Student: The target is a UrcA family protein from Pseudomonadota: MRPLTLIAVATSIFTSVSAFAQAQPERLEFRDDVPIEVYLSLLAQVAPPARDGAEAYLAAFQSRCGRAMRTVELRRAFAEADGDPTLMAMVRASHQRDAATLQRLAAQVSCPPRS

The starting binder is a nanobody, numbered sequentially along its chain: EVQLLESGGGEVQPGGSLRLSCAASGFTFKDYMNSWYRQAPGKQREWVSTILINGTIYYAESVKGRFTISRDNAKNTLYLQMSSLRAEDTAVYYCAAELMTLGRRSDGALIFDDYWGQGTLVTVKP

Predicted structure:
């Protein structure tokens, strides 16, 4: 057995560097402070149908959940791996100007618990 | 390798000025949304300013009229010119860059690629 592996790492050299790395906030949590309107302006530049769908989704969230969605929550809902299928469907319905579908989808927006 | 490196922090008297810099390597700054954030000891981070890909600029109300964000494409560097500094501006300042693109899927999913600096300390004397 080699207890020296734990002590040899002795990380006195790495401690100063590791402390800085461990103190860094997660990148997504930094984005929480960007106002939602600034983020929507970015969407309007990159993907205009996503802006329109996002606005409908945010309105539905406010109506159903009684609070404003945070920017990090909207970004997560757009993410390819962890995205919200309801948001994606609303973006498509908004692009197609299908108001009936958009209204039906708005009723399906879920309310995650606050952290 | 991608890096953001802030500099220009320091100690300053109330009413003074500082210019913060954030040098980017491994990517082109102007192709991203670029932001400054700050965090005072014991407080949550707060947004300060953003410059969008197309050059549109936003400021937090608390810094509007006192701070100016800019980019120098030749140096691949983001700046924050701070003037009329107050004690409440004391914080560690961070730069960030966000790239957002449409995914290859037809469902409208977005791909995000975000980078953050390590921060630079600004202290405004009481």
């Amino acid at each position: 057995m080699r207890p020296l592996t734990l002590i040899a790492v002795a990380t006195s050299i790495f401690t100063s560097v590791s402390a800085f790395a461990q103190a860094q906030p997660e990148r997504l949590e930094f984005r929480d402070d960007v106002p939602i309107e600034v983020y929507l302006s970015l969407l309007a530049q990159v993907a205009p149908p996503a802006r329109d769908g996002a606005e409908a989704y945010l309105a539905a969230f406010q109506s159903r959940c009684g609070r404003a969605m945070r920017t990090v929550e909207l970004r997560r809902a757009f993410a390819e791996a962890d995205g919200d299928p309801t948001l994606m469907a609303m973006v498509r319905a908004s692009h197609q100007r299908d108001a009936a579908t958009l209204q039906r989808l708005a009723a399906q927006v879920s309310c995650p618990p606050r952290s | 390798e991608v890096q953001l490196l802030e500099s220009g922090g320091g100690e300053v008297q109330p009413g003074g000025s500082l210019r913060l810099s954030c040098a980017a390597s491994g990517f082109t700054f102007k192709d991203y949304m670029n932001s400054w954030y700050r965090q005072a000891p014991g407080k949550q981070r707060e947004w300060v300013s953003t410059i969008l890909i197309n050059g549109t600029i936003y400021y937090a109300e608390s810094v509007k009229g006192r701070f100016t964000i800019s980019r120098d494409n030749a140096k691949n560097t983001l700046y924050l010119q701070m003037s009329s500094l107050r004690a409440e501006d004391t914080a560690v300042y961070y730069c960030a860059a966000e790239l957002m693109t449409l995914g290859r899927r037809s469902d409208g999913a977005l791909i995000f690629d975000d980078y953050w600096g390590q921060g630079t300390l600004v202290t405004v004397k009481p």

Tutor: The target–binder complexes here are models, so every binding outcome is a prediction, not a measurement.

Student: The first round makes Met33Val and Ile53Ser in the binder. What happens?

Tutor: A large predicted loss. Met33 in CDR1 and Ile53 in CDR2 both rest against target Leu42, and the mutant cannot be placed reliably. Shorter side chains, one of them polar, may leave that leucine poorly covered, though neither mutation can be blamed alone.

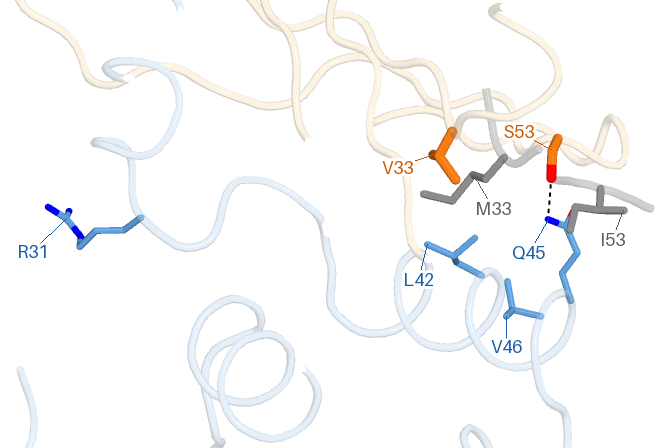
Met33Val and Ile53Ser near target Leu42, Gln45 and Val46, with old side chains gray, new ones orange and target residues blue. Throughout, dashed lines are the polar contacts of just the one model drawn; the description keeps to bonds found in a majority of the models.

Student: Back on the starting design, what about Asn54Leu with Phe112Lys?

Tutor: The prediction is essentially unchanged. Leu54 keeps a backbone hydrogen bond to target Gln45 but cannot make asparagine's side-chain bond. Phe112 touches target Tyr39, Arg75, Phe78 and Ala79, whereas lysine keeps only Ala79 as the binder shifts. The contacts don't explain why this is tolerated.

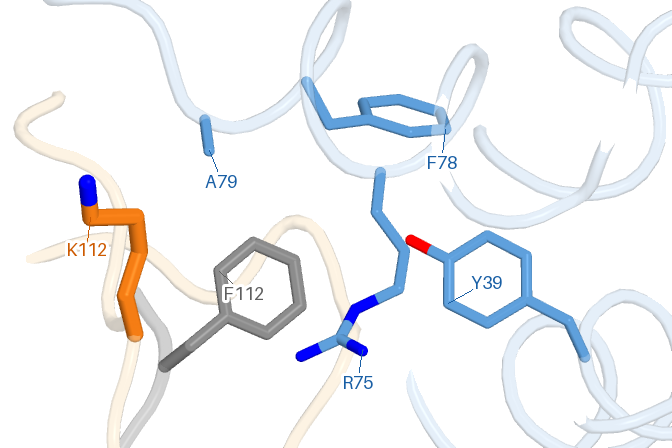
Phe112Lys with target Tyr39, Arg75, Phe78 and Ala79.

Student: And Ala96Val?

Tutor: That is expected to hurt. Ala96, at the base of CDR3, has no lasting target contact, and with valine the binding arrangement becomes uncertain. The branched side chain might disturb the loop's footing.

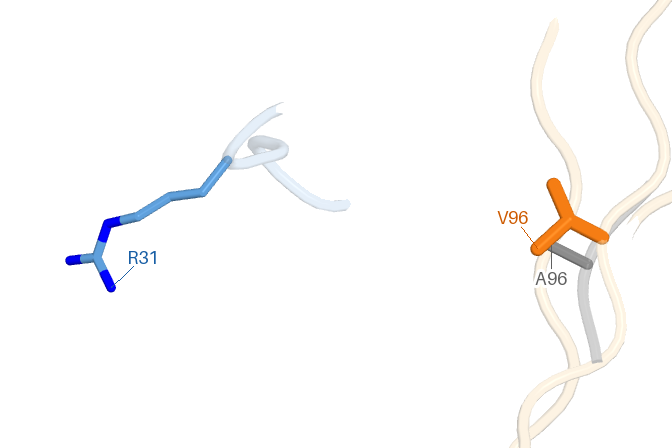
Ala96Val with target Arg31.

Student: What does Gly108Phe do?

Tutor: It brings a predicted gain and becomes the running best. This CDR3 glycine only grazes target Phe78 and Met88. With the binder repositioned, the new ring lies against target Pro49, Ala50, Val91, Arg92 and His95, probably covering nonpolar surface that glycine cannot reach. Binder Arg104 and Leu110 also gain backbone hydrogen bonds with target Glu80.

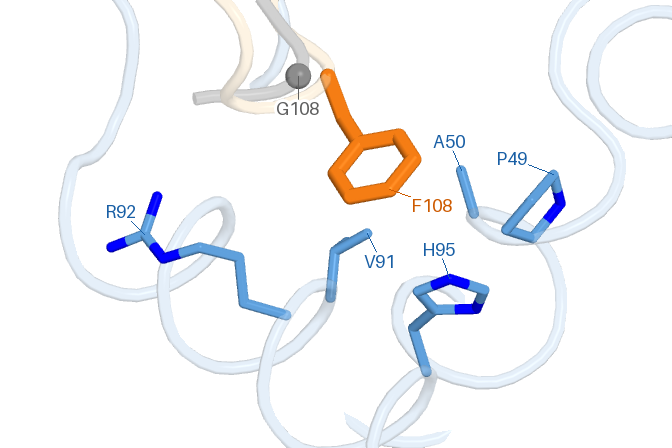
Gly108Phe with target Pro49, Ala50, Val91, Arg92 and His95.

Student: Keeping Phe108, how do Arg105Gly and Asp107Gly fare?

Tutor: Together they are expected to hurt. Arg105 leans on target Glu80 and Asp107 brushes target Arg92, while neither glycine holds a contact. Binder Arg104 also loses its bond to Glu80, and Phe108 leaves target Pro49. The glycines may make CDR3 too floppy.

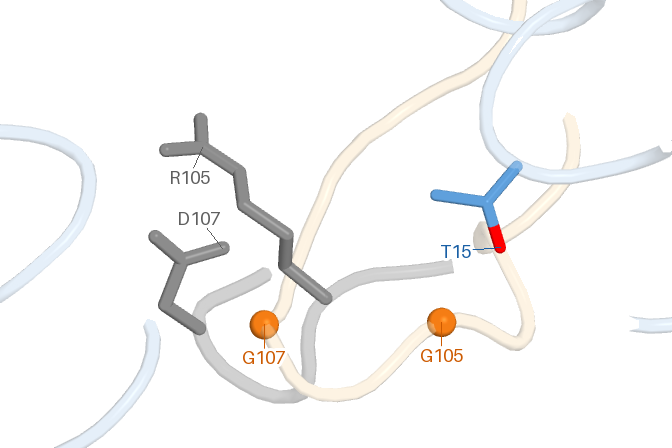
Arg105Gly and Asp107Gly with target Thr15, the old binder overlaid on the new pose.

Student: What about Thr50Val with Met100Tyr?

Tutor: The predicted loss is large. Thr50 in CDR2 meets target Val38, and Met100 in CDR3 nestles among target Tyr39, Leu42, Leu43 and Val46. No dependable complex emerges for the mutant. Losing threonine's hydroxyl or forcing a rigid, polar-tipped ring into that hydrophobic patch could each be responsible.

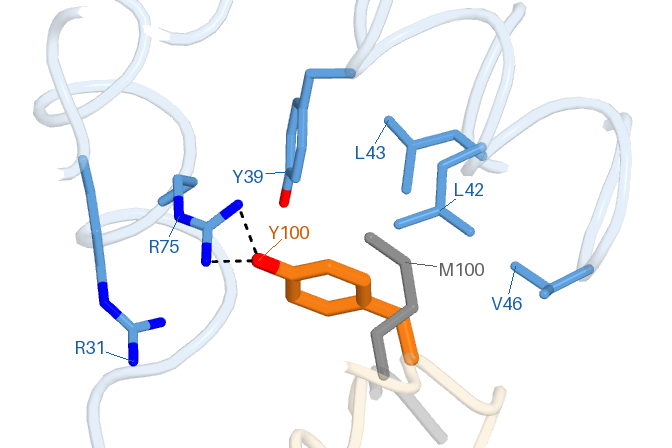
Met100Tyr with target Tyr39, Leu42, Leu43 and Val46.

Student: And Leu110Trp?

Tutor: A predicted loss. Leu110 sits against target Phe78 and makes backbone hydrogen bonds with Phe78 and Glu80. Tryptophan reaches further, to target Ala47, Ala50 and Met88, but those bonds vanish and binder Met100 leaves target Tyr39 and Leu42. The bulky ring seems to win its contacts by displacing others.

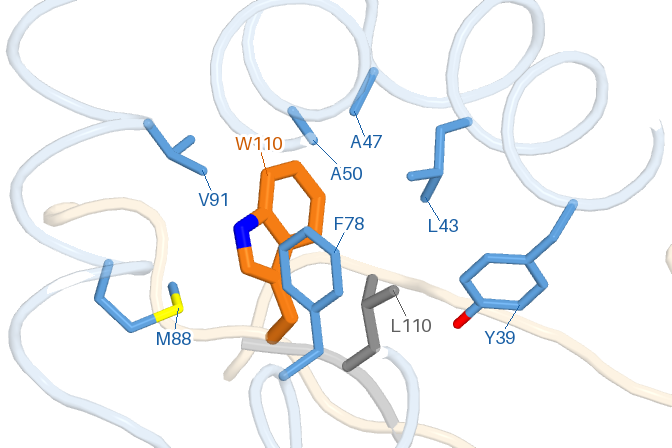
Leu110Trp with target Ala47, Ala50, Phe78 and Met88.

Student: How does Arg105Asn compare with the running best?

Tutor: It comes out about level and is not kept. Arginine rests on target Glu80, which the shorter asparagine only skims. Elsewhere, binder Leu102 regains target Ala47, while binder Asp114 loses its salt bridge to target Arg75. The long, charged side chain at 105 appears dispensable.

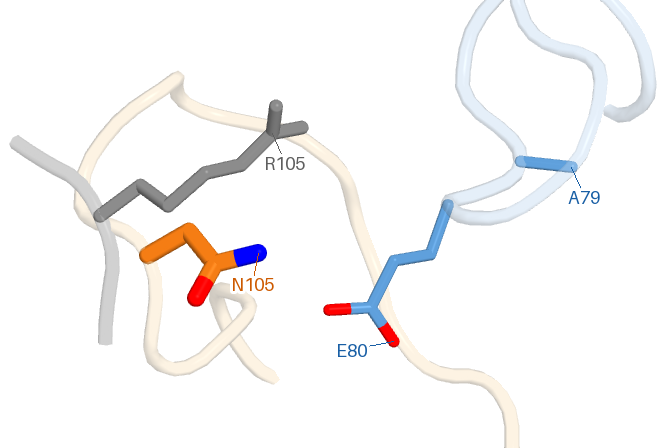
Arg105Asn with target Ala79 and Glu80.

Student: What about Ile111His?

Tutor: No appreciable change is predicted, so isoleucine stays. Its contact with target Glu80 becomes marginal with histidine. A nonpolar side chain beside a charged residue may have contributed little to begin with.

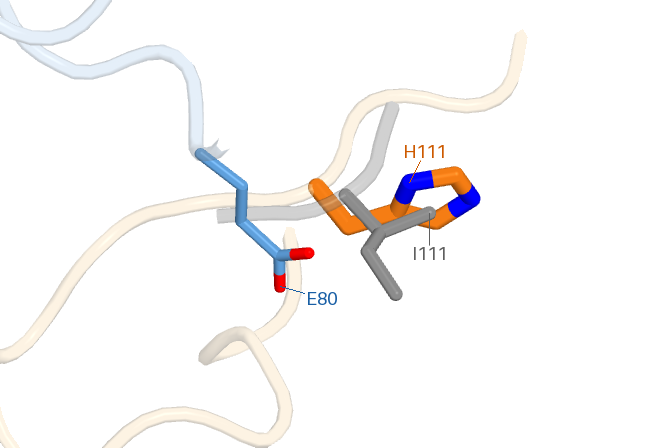
Ile111His with target Glu80, the old binder overlaid on the new pose.

Student: The next round pairs Glu98Met with Gly103Arg. What follows?

Tutor: The pair is expected to help, and both enter the running best. Position 98 trades a salt bridge with target Arg75 for methionine's close contact with target Tyr39 and Arg75. Gly103 hardly reaches target Glu80, whereas arginine forms a salt bridge with target Asp82. Nonpolar burial and a new charge pair are both plausible causes, but the binder also moves, and the credit cannot be divided.

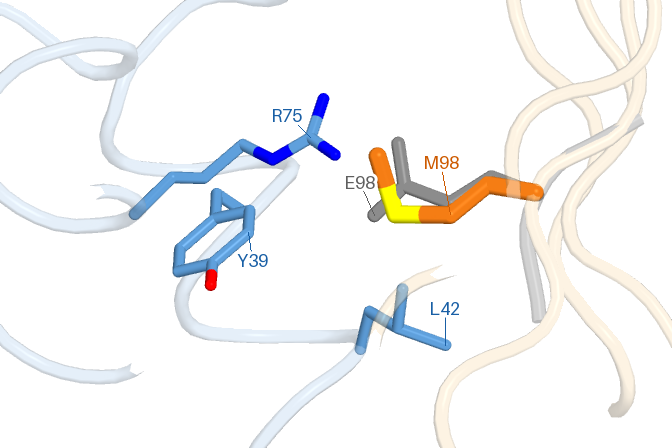
Glu98Met with target Tyr39, Leu42 and Arg75, the old binder overlaid on the new pose.

Student: From there, what do Leu52Asn and Asn54Tyr do?

Tutor: They are expected to hurt badly. Leu52 lies against target Ser41 and Gln45, which asparagine scarcely reaches. Tyr54 still touches Gln45 but lacks Asn54's hydrogen bond. Since leucine was tolerated at 54 in an earlier pair, suspicion falls on position 52, although tyrosine's bulk could matter too.

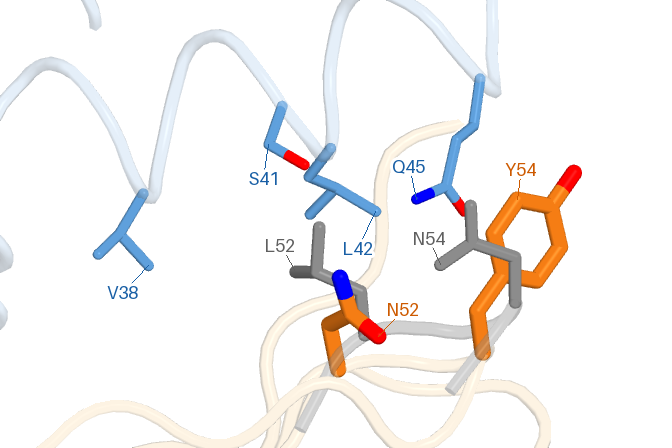
Leu52Asn and Asn54Tyr with target Val38, Ser41, Leu42 and Gln45.

Student: And Met100Phe?

Tutor: This gives a predicted loss. The ring keeps methionine's contacts with target Tyr39, Leu42 and Leu43 but misses Val46. Both residues are hydrophobic, so shape is the likely issue: a flat ring may follow this helical surface less closely.

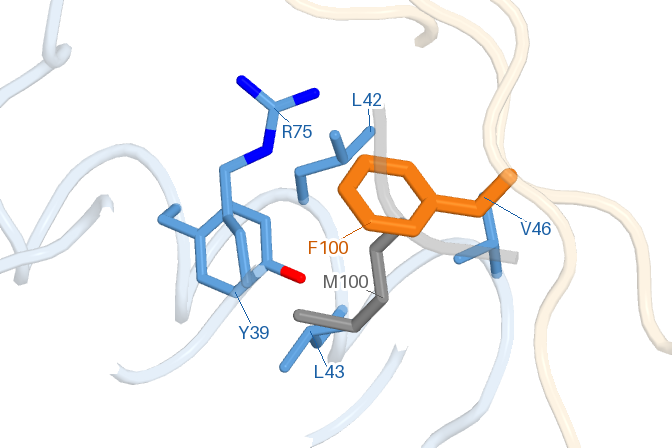
Met100Phe with target Tyr39, Leu42, Leu43 and Val46.

Student: What happens with Phe108Tyr?

Tutor: The prediction hardly moves, and Phe108 stays. Tyrosine holds on to target Pro49 and Val91 while losing His95. That suggests the shared ring does the useful work and the hydroxyl adds nothing overall.

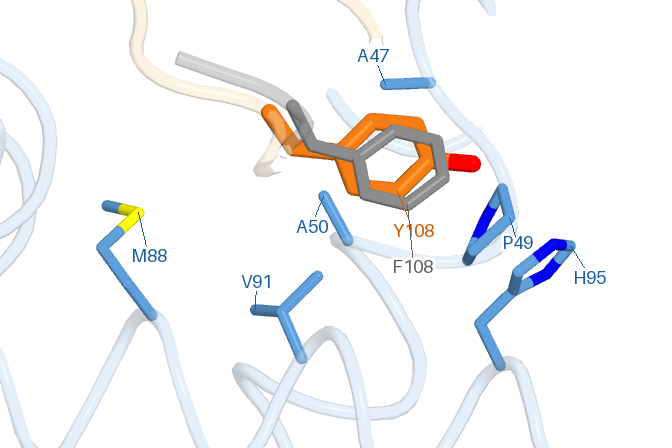
Phe108Tyr with target Pro49, Val91 and His95.

Student: And its neighbor, with Ala109His?

Tutor: That is expected neither to help nor to hurt, so alanine remains. Ala109 brushes target Met88, and histidine makes similarly faint contact with target Phe78, Ala79 and Ala81. The position appears peripheral.

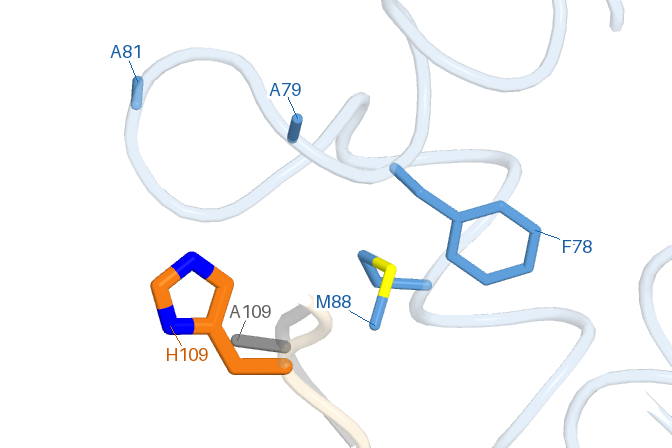
Ala109His with target Phe78, Ala79, Ala81 and Met88.

Student: How about Thr50Met?

Tutor: A large loss is predicted. Threonine fits against target Val38, and with methionine no trustworthy placement emerges. There may be too little room for a long side chain, or the hydroxyl may matter, which would also fit the earlier pair containing Thr50Val.

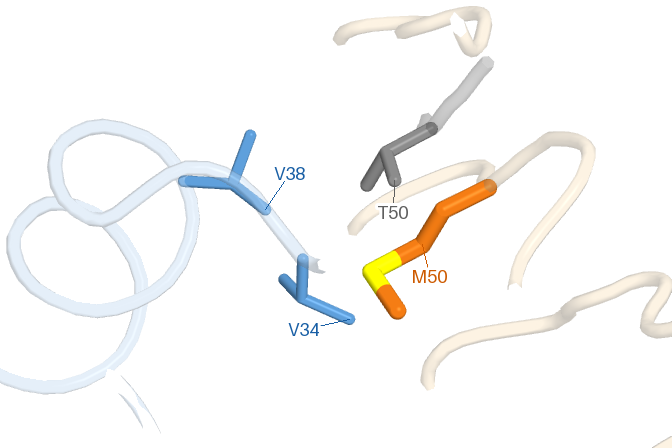
Thr50Met with target Val34 and Val38.

Student: What does Ile53Pro do?

Tutor: It is expected to help, and it joins the running best. Proline touches target Leu42 as isoleucine does, while binder Met98 gains contact with Leu42 and binder Phe112 with target Arg75. Unlike the serine tried earlier, proline stays nonpolar and restricts the backbone, perhaps holding CDR2 in a suitable shape.

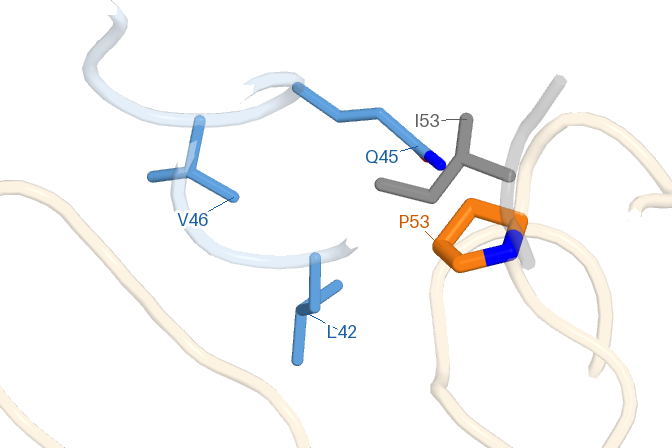
Ile53Pro with target Leu42, Gln45 and Val46.

Student: With Pro53 in place, how does Ala109His fare?

Tutor: Again it is neutral in the prediction and is left out. Histidine now rests against target Asp82, replacing alanine's glancing contact with target Met88, but binder Leu52 slips off target Gln45. These changes may offset each other.

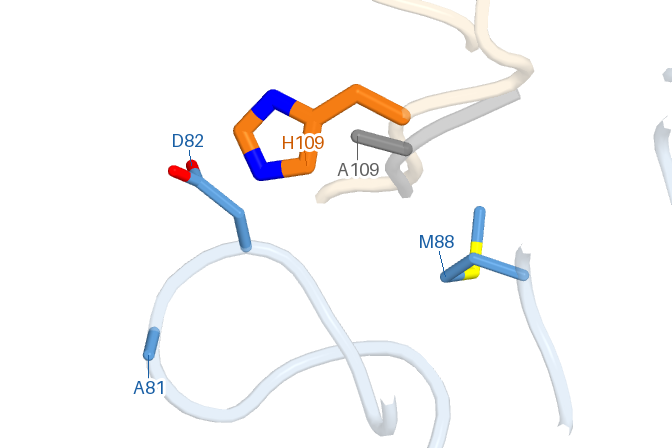
Ala109His with target Ala81, Asp82 and Met88.

Student: And Met100Ile?

Tutor: Little difference is predicted, so methionine stays. Isoleucine retains target Tyr39, Leu42 and Val46 while giving up Leu43. Set beside phenylalanine, it suggests that an aliphatic shape, or reaching Val46, matters more than methionine itself.

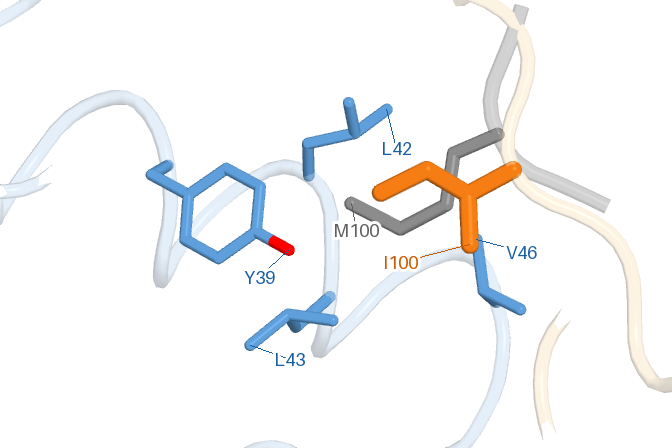
Met100Ile with target Tyr39, Leu42, Leu43 and Val46.

Student: Which design is best overall?

Tutor: The one carrying Ile53Pro, Glu98Met, Gly103Arg and Gly108Phe. It shows a large predicted gain over the start, with a confidently modeled interface. Its sequence is: EVQLLESGGGEVQPGGSLRLSCAASGFTFKDYMNSWYRQAPGKQREWVSTILPNGTIYYAESVKGRFTISRDNAKNTLYLQMSSLRAEDTAVYYCAAMLMTLRRRSDFALIFDDYWGQGTLVTVKP

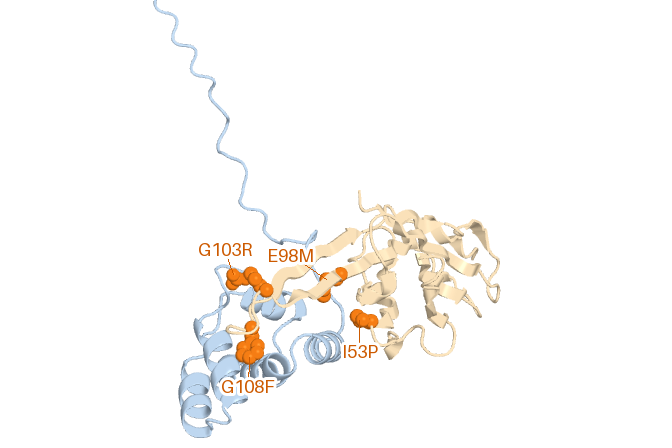
The whole final complex, with the target pale blue, the binder pale orange and side chains that differ from the start as orange spheres.

Student: So what does this target want from a binder?

Tutor: The predictions favor close, mostly nonpolar coverage of the target helix from Val38 to Val46. On the binder, that means compact Thr50 and aromatic Tyr58 against target Val38, with Met33, Leu52, Pro53, Met98 and an aliphatic residue at 100 gathered around target Leu42. Binder Asn54 adds hydrogen bonding to target Gln45.

They also favor a CDR3 that reaches the neighboring helices, with an aromatic ring at 108 against target Pro49 and Val91, and binder Leu110 against target Phe78. Binder Arg103 and Asp114 supply opposite charges for target Asp82 and Arg75, while binder positions 105, 109 and 111 tolerate the single mutations tried.

They disfavor rings at binder position 100, extra bulk at 50, 96 or 110, and paired glycines at 105 and 107. Shrinking the hydrophobic side chains around target Leu42 or making them polar also looks risky, though that evidence comes from paired mutations.